A surface that mixes aromatic rings with acidic and basic side chains poses a double problem: a binder must cover the nonpolar patches while leaving nearby charges paired or solvated. The site considered here, formed by helices and a loop of a bacterial HEAT repeat-containing protein, is such a surface. The binder is a nanobody. Every structure and every conclusion about binding below comes from computational prediction, not measurement.

Target sequence: METAAIHEHVLRFQSPSSLEHEDVWQKLKPLGALVVPHFLEAYPKFRQARARVSLLFYATGFARISEEAFQLGVLGCKDRASLVRYRACGLLAYSLRPDALPTLHDLLTHTDKKTVEDAVAAMDAIRSGNYHYFIDRSHSGKTFWEVNRGDIPR

Starting nanobody: EVQLVESGGGLVKPGGSLRLSCAASGFALSMYNMAWFRQAPGKEREFVSAIGGPFVTSYVDSVKGRFTISRDNAKNSLYLQMNSLRAEDTAVYYCAAAEPGSRSPDDFDYWGQGTLVTVSS

Modelled complex:
């Protein structure tokens, strides 16, 4: 798939239809991590939070192998939309990178309580070396958490 | 409008298998936290399995190794493959969805009608 075609597909994440977002992803998914630089480039151009949410959502699986995916997570933590910040915290949690901690720490003074909770959970996951603590925030152990290999890009 | 419709319940002998389906409409289920819950007669509804985050699955201990949650994003459908069924698995099974931004297994916004699974000789 040529660069111009990748760009055209990525622009379709601006559709109001989440079903179209999934159709776009099915076409981009075979490119693996090569898609992520295009997501990073598109992020500042997308005015709708729903579009930016999709960029972070679909980039999360690359956070351990793509520096651009990590950078997108750092940008998303500063987003004006709570759901974008949530997805960004999840991306940084999945990365397990300690150098995300300063960015997450800055969120601890955010006025949105949910954003503070997300940042605390992401920091806990990173410090524990366990992404599942972003989901199982009380460390309950009542459920098994495992990565669904069928959904991981490449 | 968000809708969840379960199917695939029925009567099965112990040791048997069933596959439950949940058809979602009005949203792309890949972006939501999706779960199965069940409620046995006279008991509270309990968590069975979830698929959420970008790529995370979870199971209650009593079903791990026997049940498999999956989804088909092209068909916008969620599944629960139930193997090695036991009498204790008898319950009404519910499909549930949580909007993006949900932070806990108990934080589900949308529920299906349920489908009955009976495991009996």
């Amino acid at each position: 798939m040529e660069t111009a075609a990748i760009h055209e597909h990525v622009l379709r994440f601006q559709s109001p239809s989440s079903l179209e977002h999934e159709d776009v992803w099915q076409k981009l998914k075979p490119l693996g991590a090569l898609v992520v630089p295009h997501f990073l480039e598109a992020y500042p151009k997308f005015r709708q939070a729903r579009a930016r949410v999709s960029l972070l959502f679909y980039a999360t699986g690359f956070a351990r192998i793509s520096e651009e995916a990590f950078q997108l997570g750092v940008l998303g933590c500063k987003d004006r939309a709570s759901l974008v910040r949530y997805r960004a915290c999840g991306l940084l949690a999945y990365s397990l990178r300690p150098d995300a901690l300063p960015t997450l720490h800055d969120l601890l003074t955010h006025t949105d309580k949910k954003t503070v909770e997300d940042a605390v959970a992401a920091m806990d996951a990173i410090r524990s070396g366990n992404y599942h603590y972003f989901i199982d925030r009380s460390h309950s152990g009542k459920t098994f958490w495992e990565v669904n290999r069928g959904d991981i890009p490449r | 409008e968000v809708q969840l419709v379960e199917s695939g319940g029925g009567l099965v002998k112990p040791g048997g298998s069933l596959r439950l389906s949940c058809a979602a409409s009005g949203f792309a289920l890949s972006m939501y936290n999706m779960a199965w819950f069940r409620q046995a007669p006279g008991k509270e509804r309990e968590f069975v399995s979830a698929i959420g985050g970008p790529f995370v699955t979870s199971y209650v201990d009593s079903v791990k190794g026997r049940f498999t949650i999956s989804r088909d994003n092209a068909k916008n459908s969620l599944y629960l493959q139930m193997n090695s069924l036991r009498a204790e698995d008898t319950a009404v099974y519910y499909c549930a969805a949580a909007e993006p931004g949900s932070r806990s297994p108990d934080d589900f916004d949308y529920w299906g009608q349920g489908t009955l699974v009976t495991v009996s000789s």

Residues are numbered sequentially along each chain, not by an antibody convention. Initially, the binding loop CDR1 lies against target S18, E22 and F57, CDR2 reaches target G61 and Y131, and CDR3 meets target Y86 and D118. Each variant is compared with the parent sequence, the best design up to that point.

G101R, in CDR3, is expected to enhance affinity. Glycine only grazes target L83 and Y86. Arginine hydrogen-bonds to the side chain and backbone of target S82, lies against Y86 and K114, and forms a salt bridge with D118. Its long stem and charged tip probably suit this mixed patch, although the pose also shifts and contacts change elsewhere. This variant becomes the parent sequence.

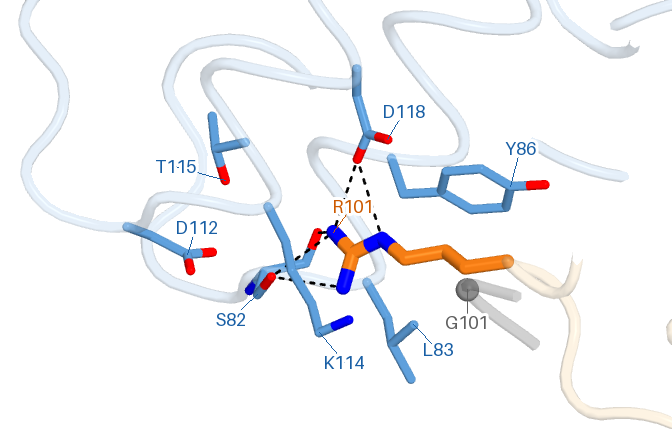
G101R near target S82, Y86, K114 and D118, with the old residue gray, the new one orange and the target blue. Each close-up shows one of several predicted models, with close polar atoms joined by dashes; only those that persist from model to model count as bonds in the text.

Combining Y32N, G52P and R103S, one replacement in each CDR, gives a variant that comes out ahead in the prediction. Proline rests on target I135 and W145, where glycine had no steady contact. Serine removes a positive charge that sat close to target R137, while position 32 makes no lasting contact in either form. Added nonpolar packing and reduced repulsion are both plausible causes, but they cannot be separated. All three replacements are kept.

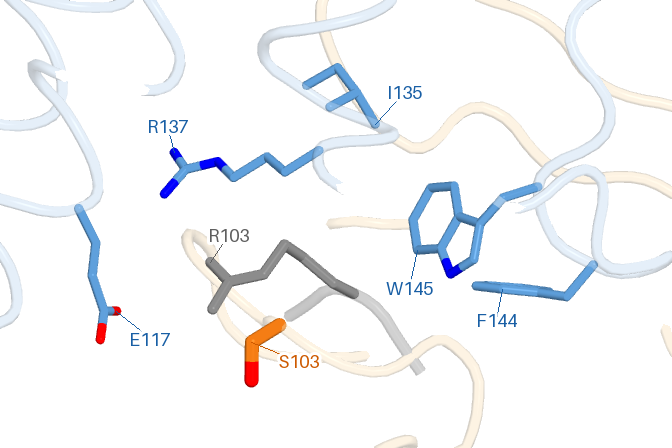
R103S in the neighborhood of target E117, I135 and R137.

With N33I in CDR1 and P52Y and F55W in CDR2, the nanobody is expected to be a much weaker binder. Isoleucine newly reaches target W145, tyrosine keeps proline's partners, and tryptophan adds target P153 to the existing contacts with G61 and Y94. These contacts do not explain the loss, and they show that touching more residues need not mean a better fit. The parent sequence stands.

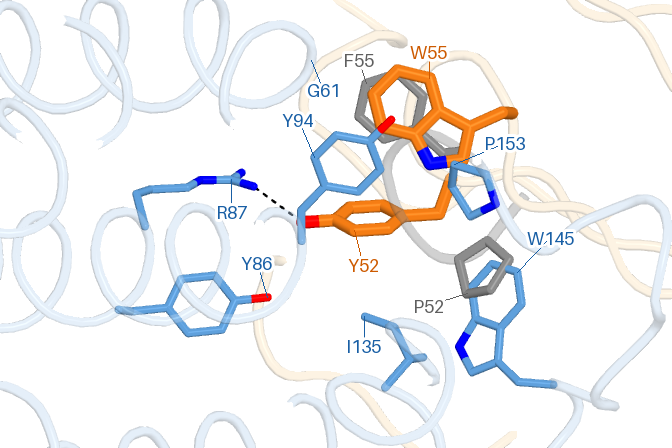
F55W and P52Y with target G61, Y94, I135, W145 and P153.

S58K in CDR2, together with R101M, is expected to reduce affinity sharply. Lysine settles against target T143 and W145, which serine only brushed. Methionine, however, trades arginine's hydrogen bonds, salt bridge and packing for contact with target L83. Losing that polar network is a likely cost, and neither replacement is retained.

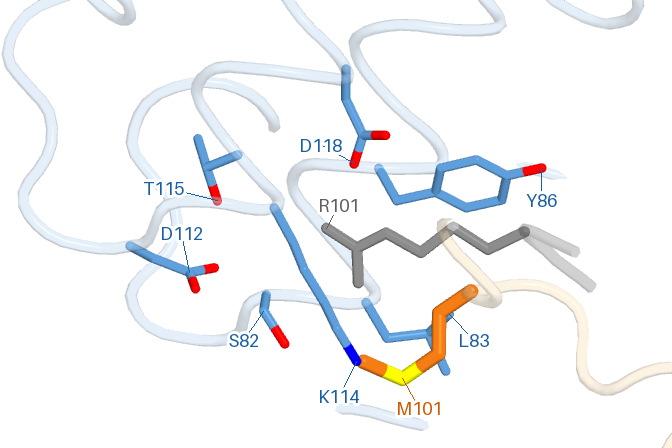
R101M beside target S82, L83, Y86 and D118.

The CDR1 pair F27H and M31S comes out far behind in the prediction. Histidine meets target R50, whereas phenylalanine skimmed S18 and L19. Methionine had lain against target S54, F57 and Y58, a surface that serine hardly reaches. The pose shifts, and hydrogen bonds to target S18, E22 and R87 disappear. A long nonpolar side chain at position 31 may help seat the whole loop. The pair is discarded.

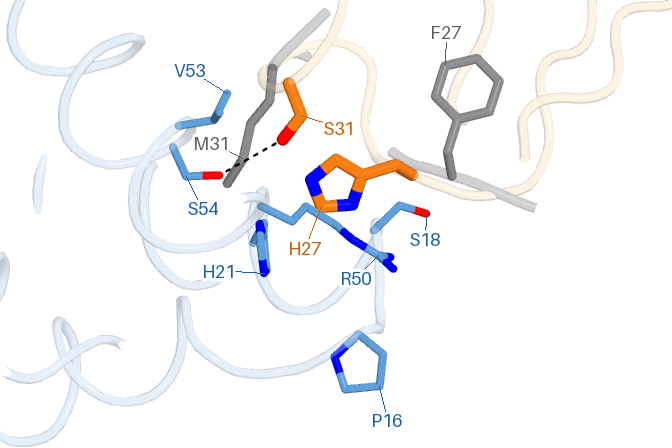
M31S and F27H near target S18, R50 and S54, with the old binder superimposed on the new pose.

A variant carrying A50M in CDR2 and R101M is expected to be a weaker binder. Binder M50 gains a contact with target I135 that alanine lacked, but M101 gives up the bonds to target S82, Y86 and D118. The binder also moves, and CDR1 loses backbone hydrogen bonds. R101M is again the natural suspect, though it is not tested alone. The parent sequence is unchanged.

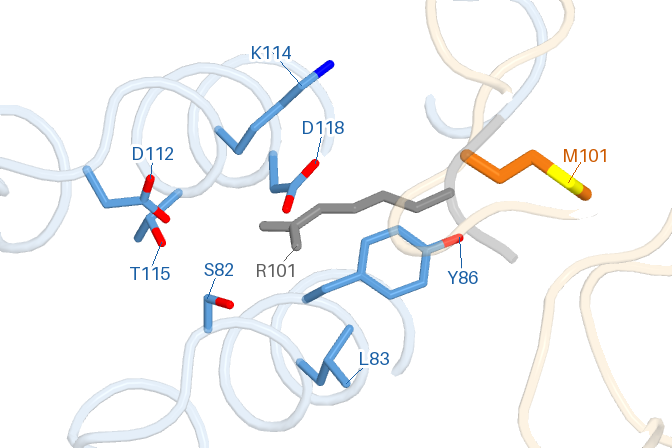
R101M with target S82, Y86, K114 and D118.

On its own, V56Y in CDR2 is expected to reduce affinity greatly. Valine sits against target Y131 and H132; tyrosine keeps Y131 but exchanges H132 for I135 and V147. One reasonable inference is that this space suits a compact side chain better than a large ring. Valine stays.

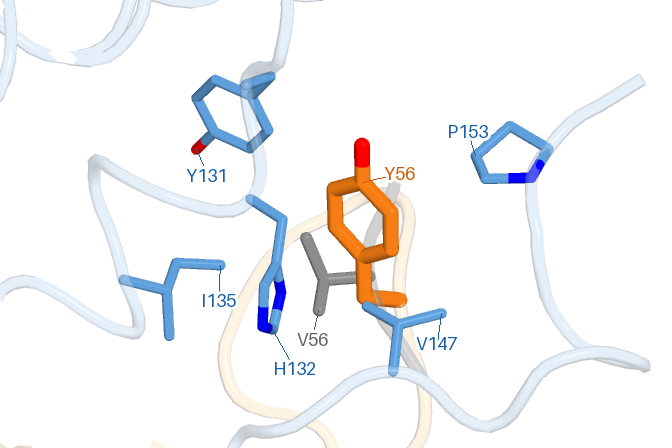
V56Y among target Y131, H132, I135 and V147.

T57R in CDR2 and D106S in CDR3 together come out ahead in the prediction. Threonine only grazes target E146 and N148, and arginine touches F144 and V147 just as lightly. Position 106 has no steady partner before or after. The binder's net charge becomes more positive, but no direct contact accounts for the gain. Both replacements enter the parent sequence.

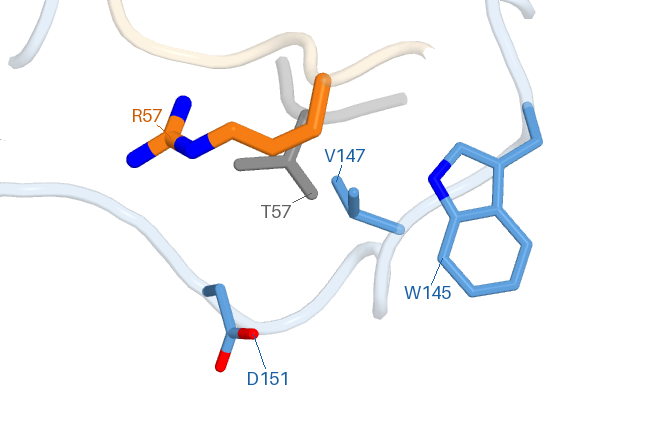
T57R near target W145, V147 and D151.

S30L in CDR1, paired with R57V, is expected to make a far weaker binder. Leucine lies against target E22, F57 and Y58 but cannot reproduce serine's hydrogen bond to E22. Position 57 of the binder remains peripheral. In the altered pose, binder M31 loses target F57, Y58 and R87. Covering a carboxylate with hydrocarbon may be part of the penalty. The variant is dropped.

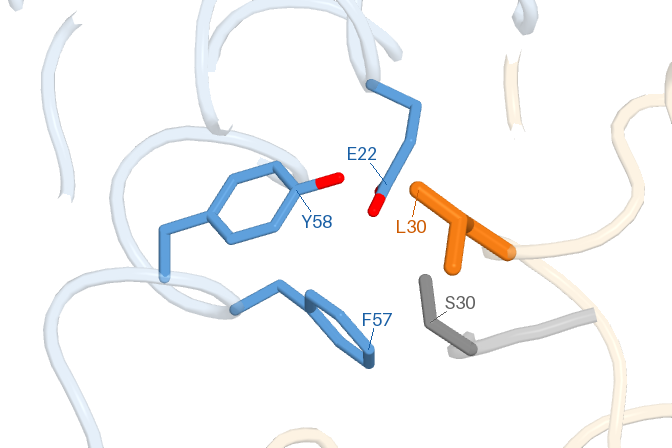
S30L beside target E22, F57 and Y58.

A28S, also in CDR1, comes out behind in the prediction. Both residues make a backbone hydrogen bond to target S18 and rest against S18 and L19, so the contacts offer no clear explanation. The added hydroxyl might shed water without gaining a partner. Alanine is retained.

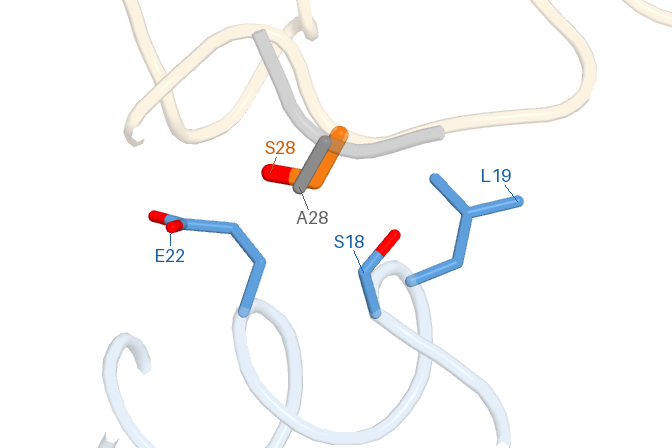
A28S with target S18, L19 and E22.

Introducing V56H with the reversion R57T is expected to reduce affinity substantially. Histidine leaves valine's partners, now target Y131 and I135, for V147 and I152, while threonine scarcely engages the target. This agrees with a preference for a small nonpolar residue at position 56, although the reversion may contribute. Neither is kept.

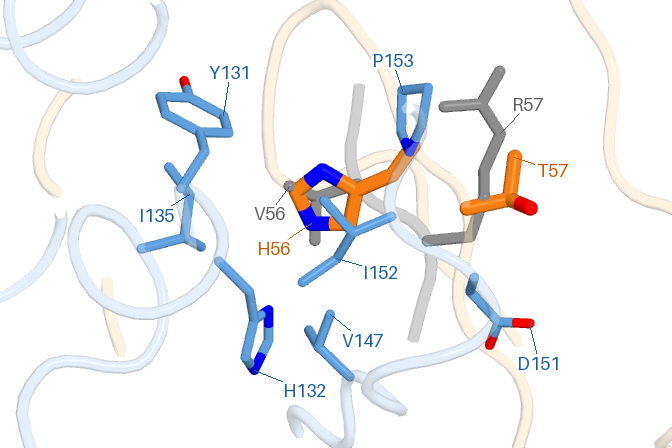
V56H and R57T near target Y131, I135, V147, D151 and I152.

When R57T accompanies R101D, the variant falls far behind in the prediction. The pose changes, and binder T57 and Y59 gain backbone hydrogen bonds to target E146 and F144. Aspartate keeps only target Y86 from arginine's set of partners. Being short and negative, it seems poorly matched to a patch containing target D118. The parent sequence remains in place.

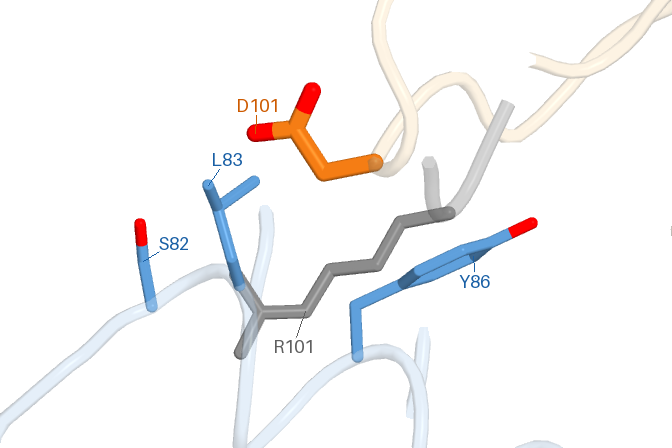
R101D by target S82, L83 and Y86, with the old binder overlaid on the new pose.

The combination of S30L and V56D is expected to be a much weaker binder. No reliable pose emerges, so new contacts cannot be assigned. The replacements remove the hydroxyl that bonded to target E22 and put a charge where valine met target Y131 and I135. Either could be costly, and both are set aside.

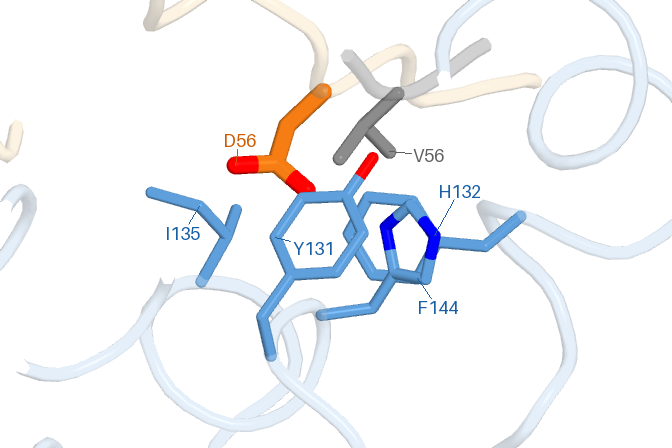
V56D with target Y131, H132, I135 and F144.

P52F leaves predicted affinity about the same. Phenylalanine keeps proline's contact with target I135 and adds W145, while binder S30 loses touch with target F57. The position appears to tolerate a larger ring without profiting from it, and proline stays.

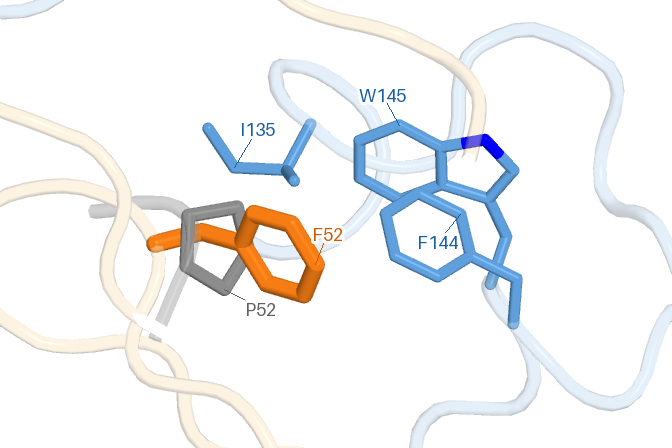
P52F beside target I135, F144 and W145.

F55V, with P100N in CDR3, is expected to reduce affinity markedly. Phenylalanine spans target T60, G61, Y94 and Y131; valine keeps only Y94, though it gains a backbone hydrogen bond to N148. Asparagine retains proline's contacts with target L83 and Y86 but loses R87. The pose shifts, and binder R101 loses its bond to the backbone of target S82. Poorer nonpolar coverage at either position could be responsible. The variant is not carried forward.

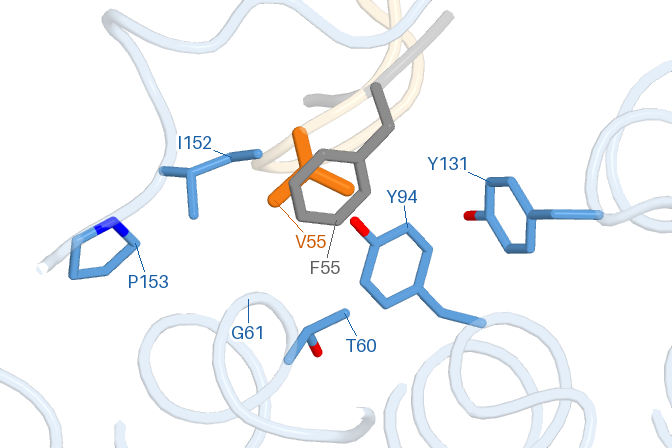
F55V among target T60, G61, Y94 and Y131.

The best design overall carries Y32N, G52P, T57R, G101R, R103S and D106S. It is expected to be a much stronger binder than the starting nanobody, and its interface is predicted with confidence.

Final sequence: EVQLVESGGGLVKPGGSLRLSCAASGFALSMNNMAWFRQAPGKEREFVSAIPGPFVRSYVDSVKGRFTISRDNAKNSLYLQMNSLRAEDTAVYYCAAAEPRSSSPSDFDYWGQGTLVTVSS

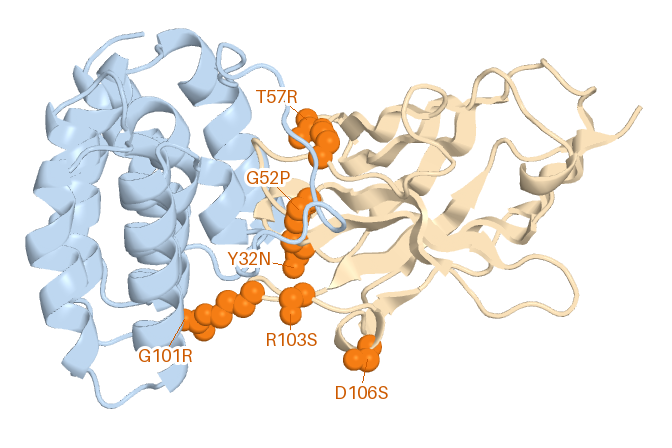
The final complex, with the target pale blue, the binder pale orange and the side chains that differ from the start as orange spheres.

For this target, the predictions favor nonpolar packing accompanied by well-placed polar groups. The clearest gain comes from arginine at binder position 101, reaching target S82, Y86 and D118, with P100 alongside on target L83 and R87. In CDR1, the favored arrangement is alanine at 28 against target S18 and L19, a hydrogen-bond donor at 30 for target E22, and methionine at 31 over target F57 and Y58. In CDR2, it is proline or phenylalanine at 52 for target I135, phenylalanine at 55 against target Y94 and Y131, and a compact valine at 56. The preferences at 30, 31, 55 and 100 are less certain because they rest on combined replacements, as does the case for keeping binder R57, S103 and S106. The predictions argue against bulky or charged residues at 56 and a hydroxyl at 28. More tentatively, they disfavor methionine or aspartate at 101, leucine against target E22, and a positive charge beside target R137.